The binder, a nanobody, covered a patch of 60S ribosomal protein L22 from Candidatus Lokiarchaeota archaeon where a helix runs through a loop into a strand, with further strands alongside. All structures and binding effects here came from computation, not from measurement.

Target sequence: MSETKTITINIKASGTTSKWKDEYTNDLMRSISEMLPHVDVNRKGNELELTAPANFSNRTIKLRIKKFLHQKGLKDKFRPVSYRADDKIGYMVIEKKIIELSYY

Starting nanobody: QVQLQESGGGLVQAGGSLRLSCAASGNTSSVLNRGWYRQAPGKEREFVAAISFGGVTEYADSVKGRFTISRDNAKNTVYLQMNSLKPEDTAVYYCASALGTYWGQGTQVTVSS

Predicted complex (target, then binder):
């Protein structure tokens, strides 16, 4: 326990009406695994559960999410925000709001 | 479900070499980052080496310079080349996900003096 911790990525933007495609979640898993040999990533539905060393900087995961969104051309649609629940700490990917009805 | 299958263990004289293989099958996305651990009789399991999906490697100090981890992503297989083997390298070697969430069955390596 003291040697590892869990970082959760919650895909809040997932769902039948969202622009987030299911394949993006798997692509994000691959992107995180690409350069971080000390991180295990497991998908649980619309969450990714990352196991990492206890001294691992959570900010590194935020930066990997941002890099992924940029590389996929999704940075104008989604962003990561801090996420904390009773037993989960990490990030939530949310849709950026667009005020389309006020555009005219 | 993911399966990890080790092969390549055996008996070798000190100073010799062995090459271990770890093939993944099933839900291989759960084991993109992989590593090798080992456990000698009466000791705790210890980290040996890890490799990221993109090829970034890490080694325990005790094996650095003698062991080389590599991967063939087309075959979902990770390798451990073990050179200059010593009796203290004798152990059961386990393929695992990089932090040990998933484990193989293990393969025995015995280095005689």

Numbering is sequential along each chain, not by an antibody scheme. Every swap was made in the binder, on the best design so far, called the parent sequence.

## Step 1: Val56 to Ile

Val56 in CDR2 rested against target Met35 and Pro37. With Ile, predicted affinity was about the same, and the parent sequence stood. Ile kept only the Pro37 contact, so its extra methyl group apparently added nothing useful.

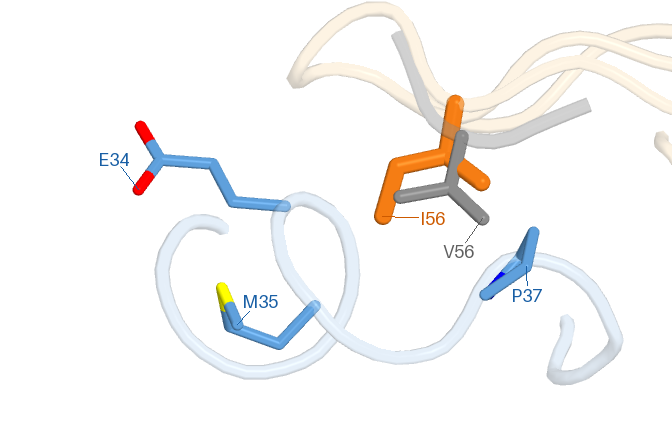
Val56 to Ile, with the old side chain gray, the new one orange, and target Glu34, Met35 and Pro37 blue. These views use one predicted model apiece and draw its polar contacts as dashes; the discussion ignores those that don't recur across predictions.

## Step 2: Ser29 to Ile, Asn33 to Arg

In CDR1, Ser29 grazed target Met29 and Val41, while Asn33 touched target Ser33 and hydrogen-bonded to the target backbone at Leu36 and Val39. The modelled interface deteriorated sharply, and both swaps were dropped. No reliable pose emerged. Arg may have been too long for a site so near the target backbone, though neither swap was tested alone.

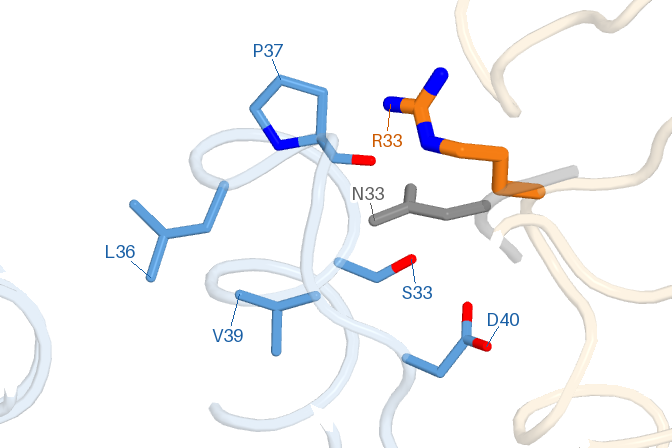
Asn33 to Arg beside target Ser33, Leu36 and Val39.

## Step 3: Ala98 to Pro

Ala98 in CDR3 hydrogen-bonded through its backbone to target Asp40. Predicted affinity was higher, and Pro98 entered the parent sequence. Pro gave up that bond but settled against target Pro37, while the backbones of binder Gly100 and Thr101 gained bonds to Asp40. The rigid ring probably favored a loop shape that cups this carboxylate.

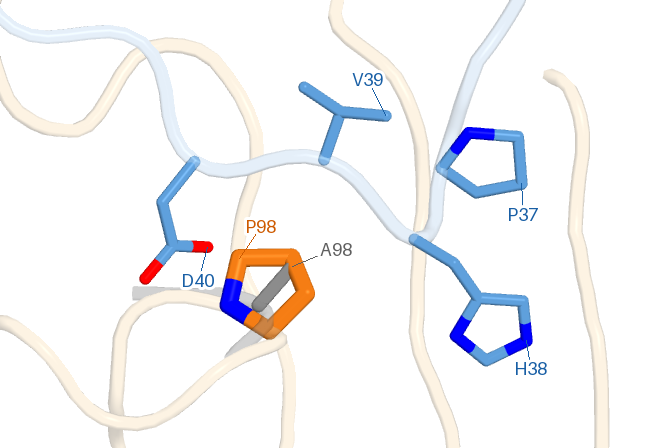
Ala98 to Pro with target Pro37 through Asp40.

## Step 4: Ser30 to Tyr

Ser30 in CDR1 formed a hydrogen bond with target Asn42. The swap was expected to hurt badly and was discarded. The complex could not be modelled with confidence, so crowding by the aromatic ring is only a guess.

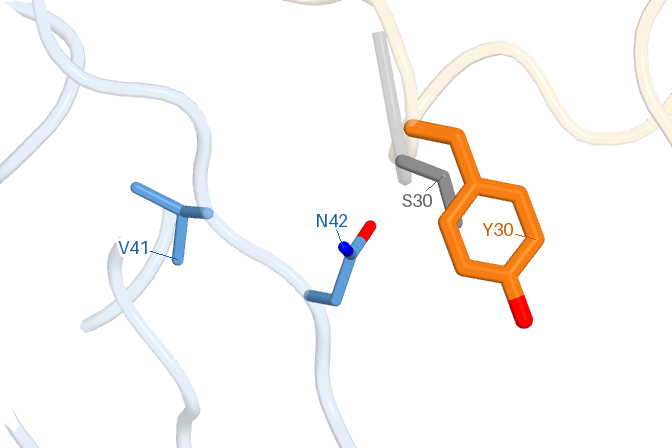
Ser30 to Tyr near target Val41 and Asn42.

## Step 5: Phe53 to Leu, Tyr102 to Leu

Phe53 in CDR2 lay on target Arg30 and Ser33, sharing a backbone hydrogen bond with the latter. Tyr102 in CDR3 bonded to target Asn42. Predicted affinity was lower, and the parent sequence stayed.

Leu53 preserved the helix contacts, but Leu102 found no lasting partner. Binder Ser30 also lost its bond to Asn42, and Gly100 and Thr101 their backbone bonds to target Asp40. This pattern suggests that removing Tyr102 was the costlier change.

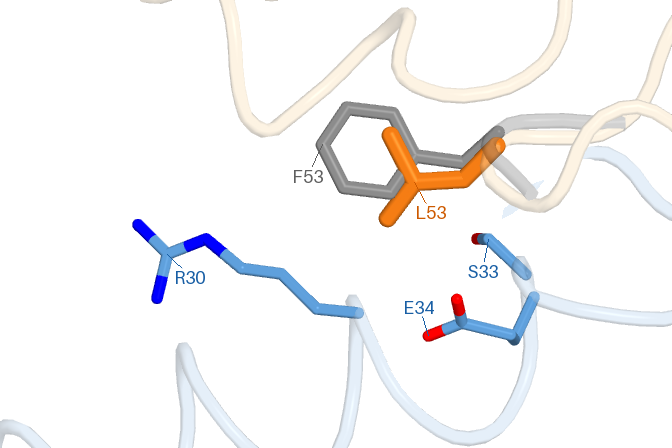
Phe53 to Leu against target Arg30, Ser33 and Glu34.

## Step 6: Ser52 to Arg

Ser52 in CDR2 hydrogen-bonded to the backbone of target Glu34 and touched target Met35 and Pro37. The modelled interface deteriorated, so Ser stayed. Arg retained only Pro37, and binder Asn33 and Phe53 lost their original bonds to the target backbone. The long side chain likely disturbed a close fit.

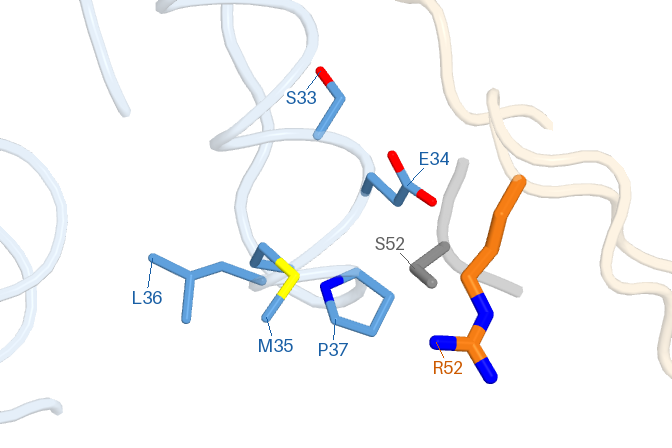
Ser52 to Arg alongside target Ser33 through Pro37.

## Step 7: Leu32 to Arg

Leu32 in CDR1 leaned on Arg30 and Ser33 of the target helix. Predicted affinity was far lower, and the swap was rejected. There was no dependable pose to inspect, but replacing a hydrophobic contact with a positive charge beside target Arg30 could have caused repulsion.

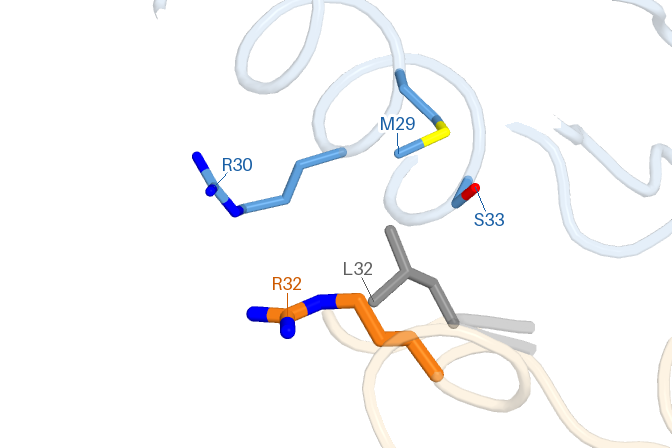
Leu32 to Arg facing target Met29, Arg30 and Ser33.

## Step 8: Pro98 to Leu, Tyr102 to Asp

In CDR3, Pro98 contacted target Pro37, and Tyr102 bonded to target Asn42. Together the swaps were expected to hurt greatly, and neither was kept. The binder's placement became uncertain. A looser loop or a new negative charge near target Asp40 might have been responsible, but the effects could not be separated.

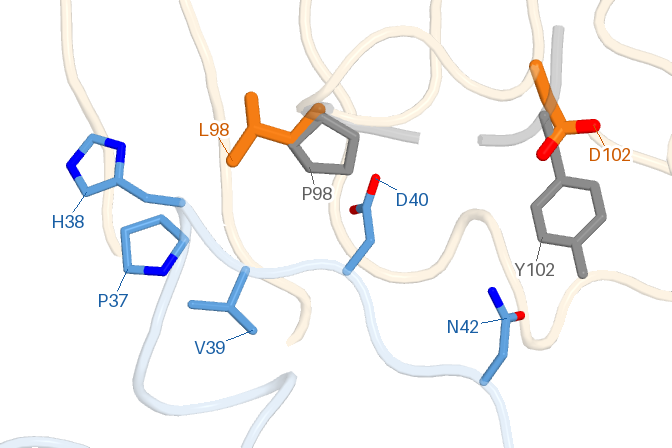
Pro98 to Leu and Tyr102 to Asp, with target Pro37, Asp40 and Asn42.

## Step 9: Ser30 to Leu, Leu99 to Ser

Ser30 bonded to target Asn42. Leu99 in CDR3 nestled among target His38, Asp40, Thr51 and Ala52, with a backbone bond to Asp40. The modelled interface deteriorated severely, leaving the parent sequence unchanged.

Leu30 only brushed Asn42. Ser99 added a bond to Asp40 but no longer reached His38 or Ala52, and binder Gly100 and Thr101 lost their Asp40 bonds. Ser probably underfilled the site, although Leu30 may have contributed.

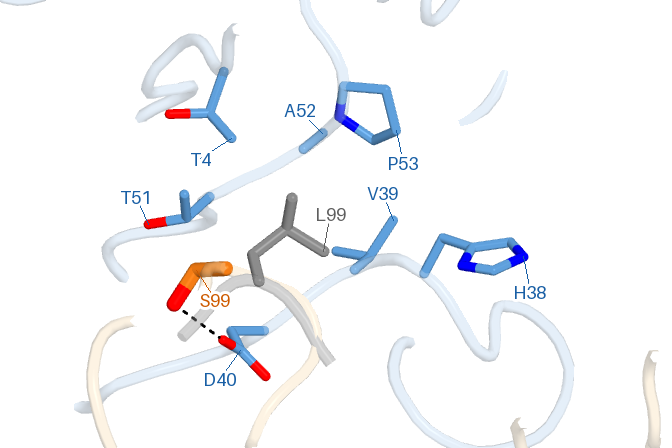
Leu99 to Ser among target His38, Asp40, Thr51 and Ala52.

## Step 10: Ser29 to Asp

Ser29 made only glancing contact with target Met29 and Val41. Predicted affinity was essentially unchanged, and the swap was not carried forward. Asp formed a salt bridge with target Arg30, while binder Ser30 lost its bond to target Asn42. The gain and loss may have cancelled.

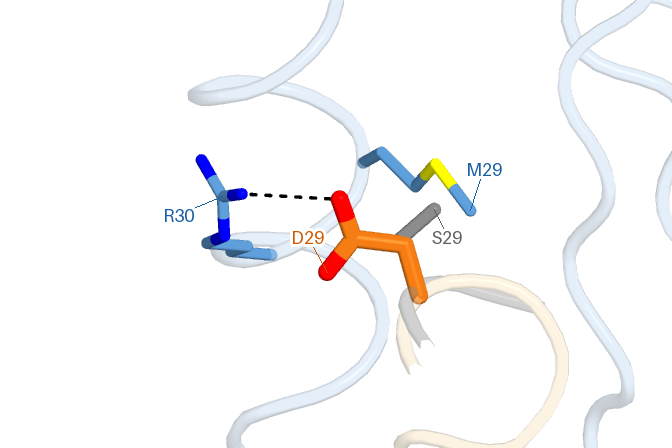
Ser29 to Asp near target Met29 and Arg30.

## Step 11: Leu99 to Gln

Leu99 sat against target His38, Asp40, Thr51 and Ala52. With Gln the modelled interface improved greatly, giving a new parent sequence. Gln kept those contacts and the backbone bond to Asp40, reached target Pro53, and hydrogen-bonded to the His38 backbone. Binder Trp103 also met target Met1. The site seems to suit a side chain long enough to fill it, with a polar tip for the target backbone.

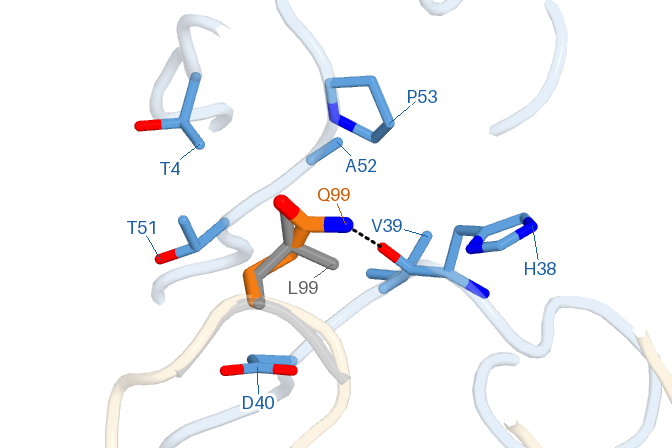
Leu99 to Gln among target His38, Asp40 and Thr51 through Pro53.

## Step 12: Gly55 to Leu

Gly55 in CDR2 scarcely reached target Glu34. The swap was expected to hurt and was set aside. Leu made no consistent target contact, and binder Ser52 lost touch with target Met35. The loop may rely on backbone angles that glycine adopts more easily.

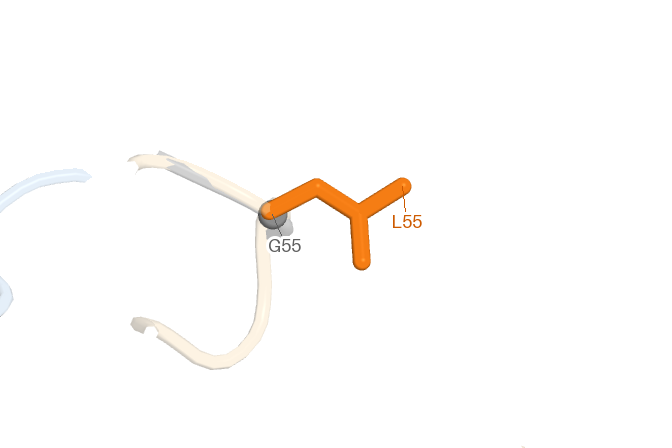
Gly55 to Leu, with no target residue close enough to draw.

## Step 13: Phe53 to Gly

Phe53 covered target Arg30 and Ser33. Without its side chain, predicted affinity was much lower, and the parent sequence held. Gly merely skimmed target Ser33 and Glu34, and the backbone bond to Ser33 disappeared. Hydrophobic bulk here probably steadied CDR2 on the helix.

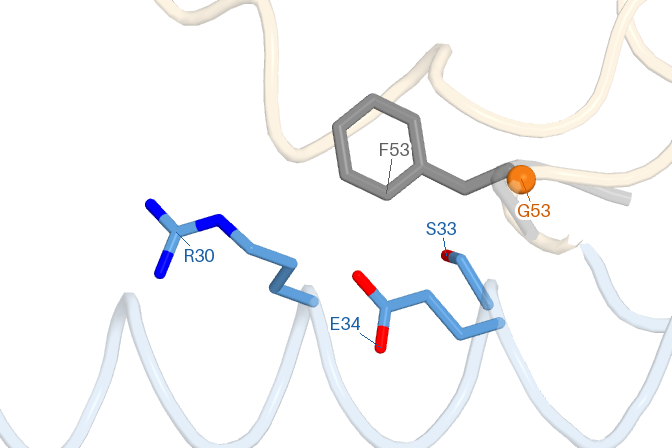
Phe53 to Gly beside target Arg30, Ser33 and Glu34.

## Step 14: Phe53 to Leu, Glu58 to Asp

Phe53 lay on target Arg30 and Ser33, while Glu58, also in CDR2, touched target Pro37 and His38. The modelled interface improved, and both swaps joined the parent sequence.

Leu53 again preserved the helix contacts. Asp58 left Pro37 but gained a hydrogen bond to His38, and binder Ala50 now met Pro37. The shorter acid may have placed its carboxylate better, though neither swap was isolated.

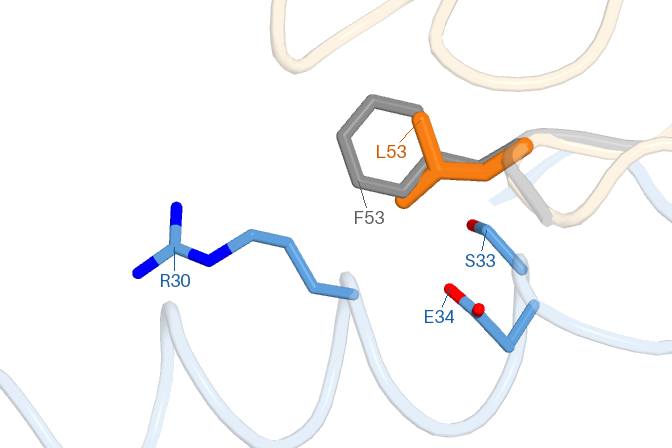
Phe53 to Leu with target Arg30, Ser33 and Glu34.

## Step 15: Ser52 to Asp

Ser52 still bonded to the target backbone at Glu34, beside target Met35 and Pro37. Predicted affinity was far lower with Asp, which was not retained. Asp bonded instead to the target backbone at Met35 and Leu36, while binder Gly54 lost its bond to Glu34 and the framework lost contact with target Met1. Burying a charge may have cost more than the new bonds returned.

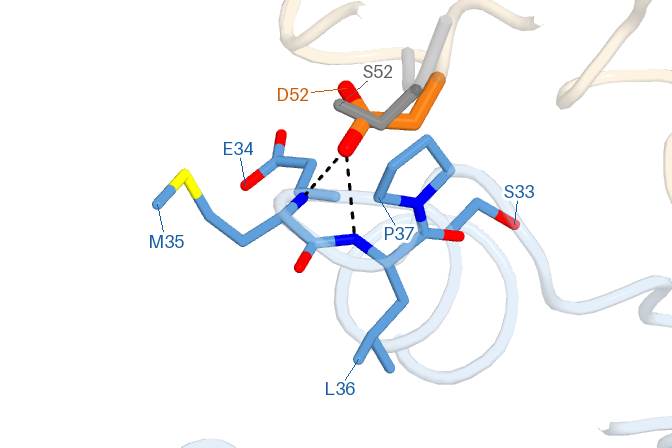
Ser52 to Asp against target Ser33 through Pro37.

## Step 16: Ser97 to Lys

Ser97 in CDR3 hydrogen-bonded to target Asp40. Lys was expected neither to help nor to hurt appreciably, so Ser remained. Lys made a salt bridge with Asp40, but binder Gln99 lost its backbone bond there and its packing against target His38. The new pairing apparently just replaced existing interactions.

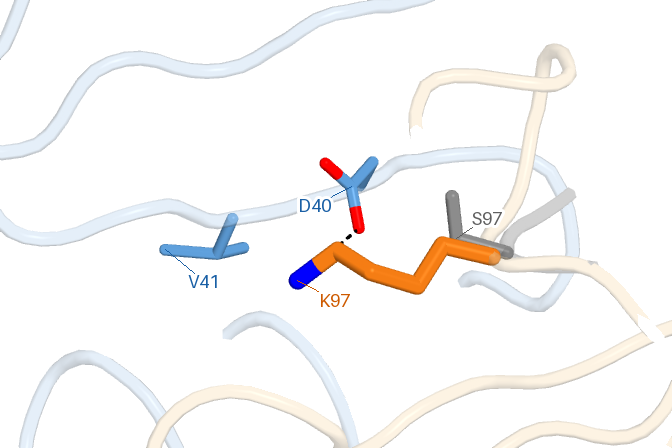
Ser97 to Lys near target Asp40 and Val41.

## Step 17: Ser52 to Phe

Ser52 was tucked against target Glu34, Met35 and Pro37. The modelled interface deteriorated drastically, and the swap was dropped. No trustworthy pose was found. Like Arg and Asp, Phe is larger than Ser, suggesting a tight site suited to a small hydroxyl side chain.

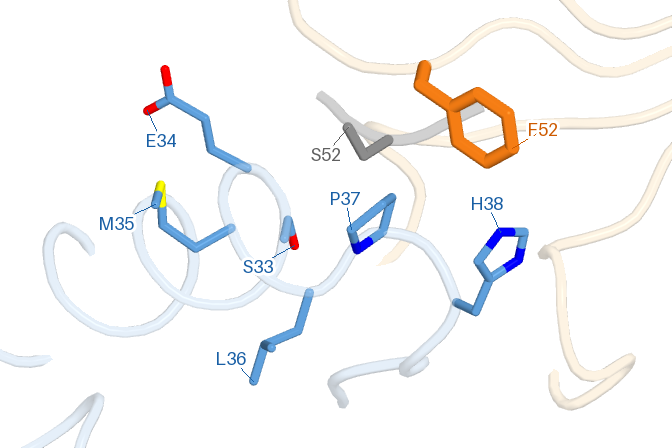
Ser52 to Phe beside target Ser33 through His38.

## The final design and the target's preferences

The best design came from step 14 and carried Phe53 to Leu, Glu58 to Asp, Ala98 to Pro and Leu99 to Gln. Its predicted affinity was far higher than the starting nanobody's, and its interface was modelled with confidence.

Final sequence: QVQLQESGGGLVQAGGSLRLSCAASGNTSSVLNRGWYRQAPGKEREFVAAISLGGVTDYADSVKGRFTISRDNAKNTVYLQMNSLKPEDTAVYYCASPQGTYWGQGTQVTVSS

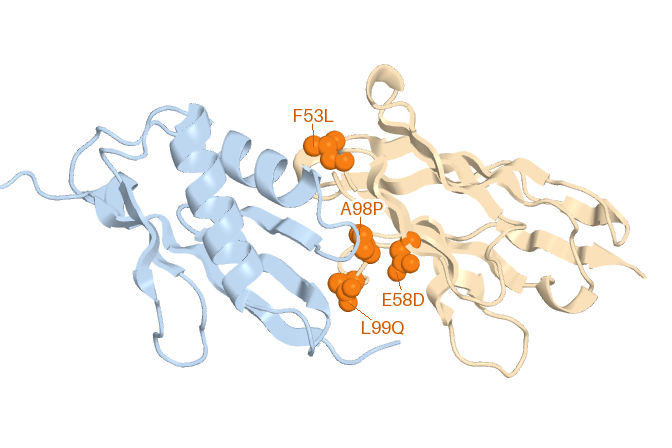
The final complex, with the target pale blue, the binder pale orange, and side chains that differ from the start as orange spheres.

On the target helix, the predictions favor hydrophobic cover from binder Leu32 and from Leu or Phe at 53. Along the adjoining target backbone they favor compact, neutral hydrogen bonders, Asn33 and Ser52, with Gly55 preserved nearby. Binder Asp58, tested only alongside Leu53, appears to suit target His38. In CDR3 they favor rigid Pro98 and long, polar Gln99, within a loop that surrounds target Asp40 with hydrogen bonds while Tyr102 reaches target Asn42.

The predictions argue against larger or charged side chains at binder position 52, bulk at 30 or 55, Arg at 32, and removing the side chain at 53. Arg at 33, Ser at 99 and replacements of Tyr102 are also suspect, though seen only in paired swaps. New salt bridges brought no predicted gain when existing hydrogen bonds were lost in exchange.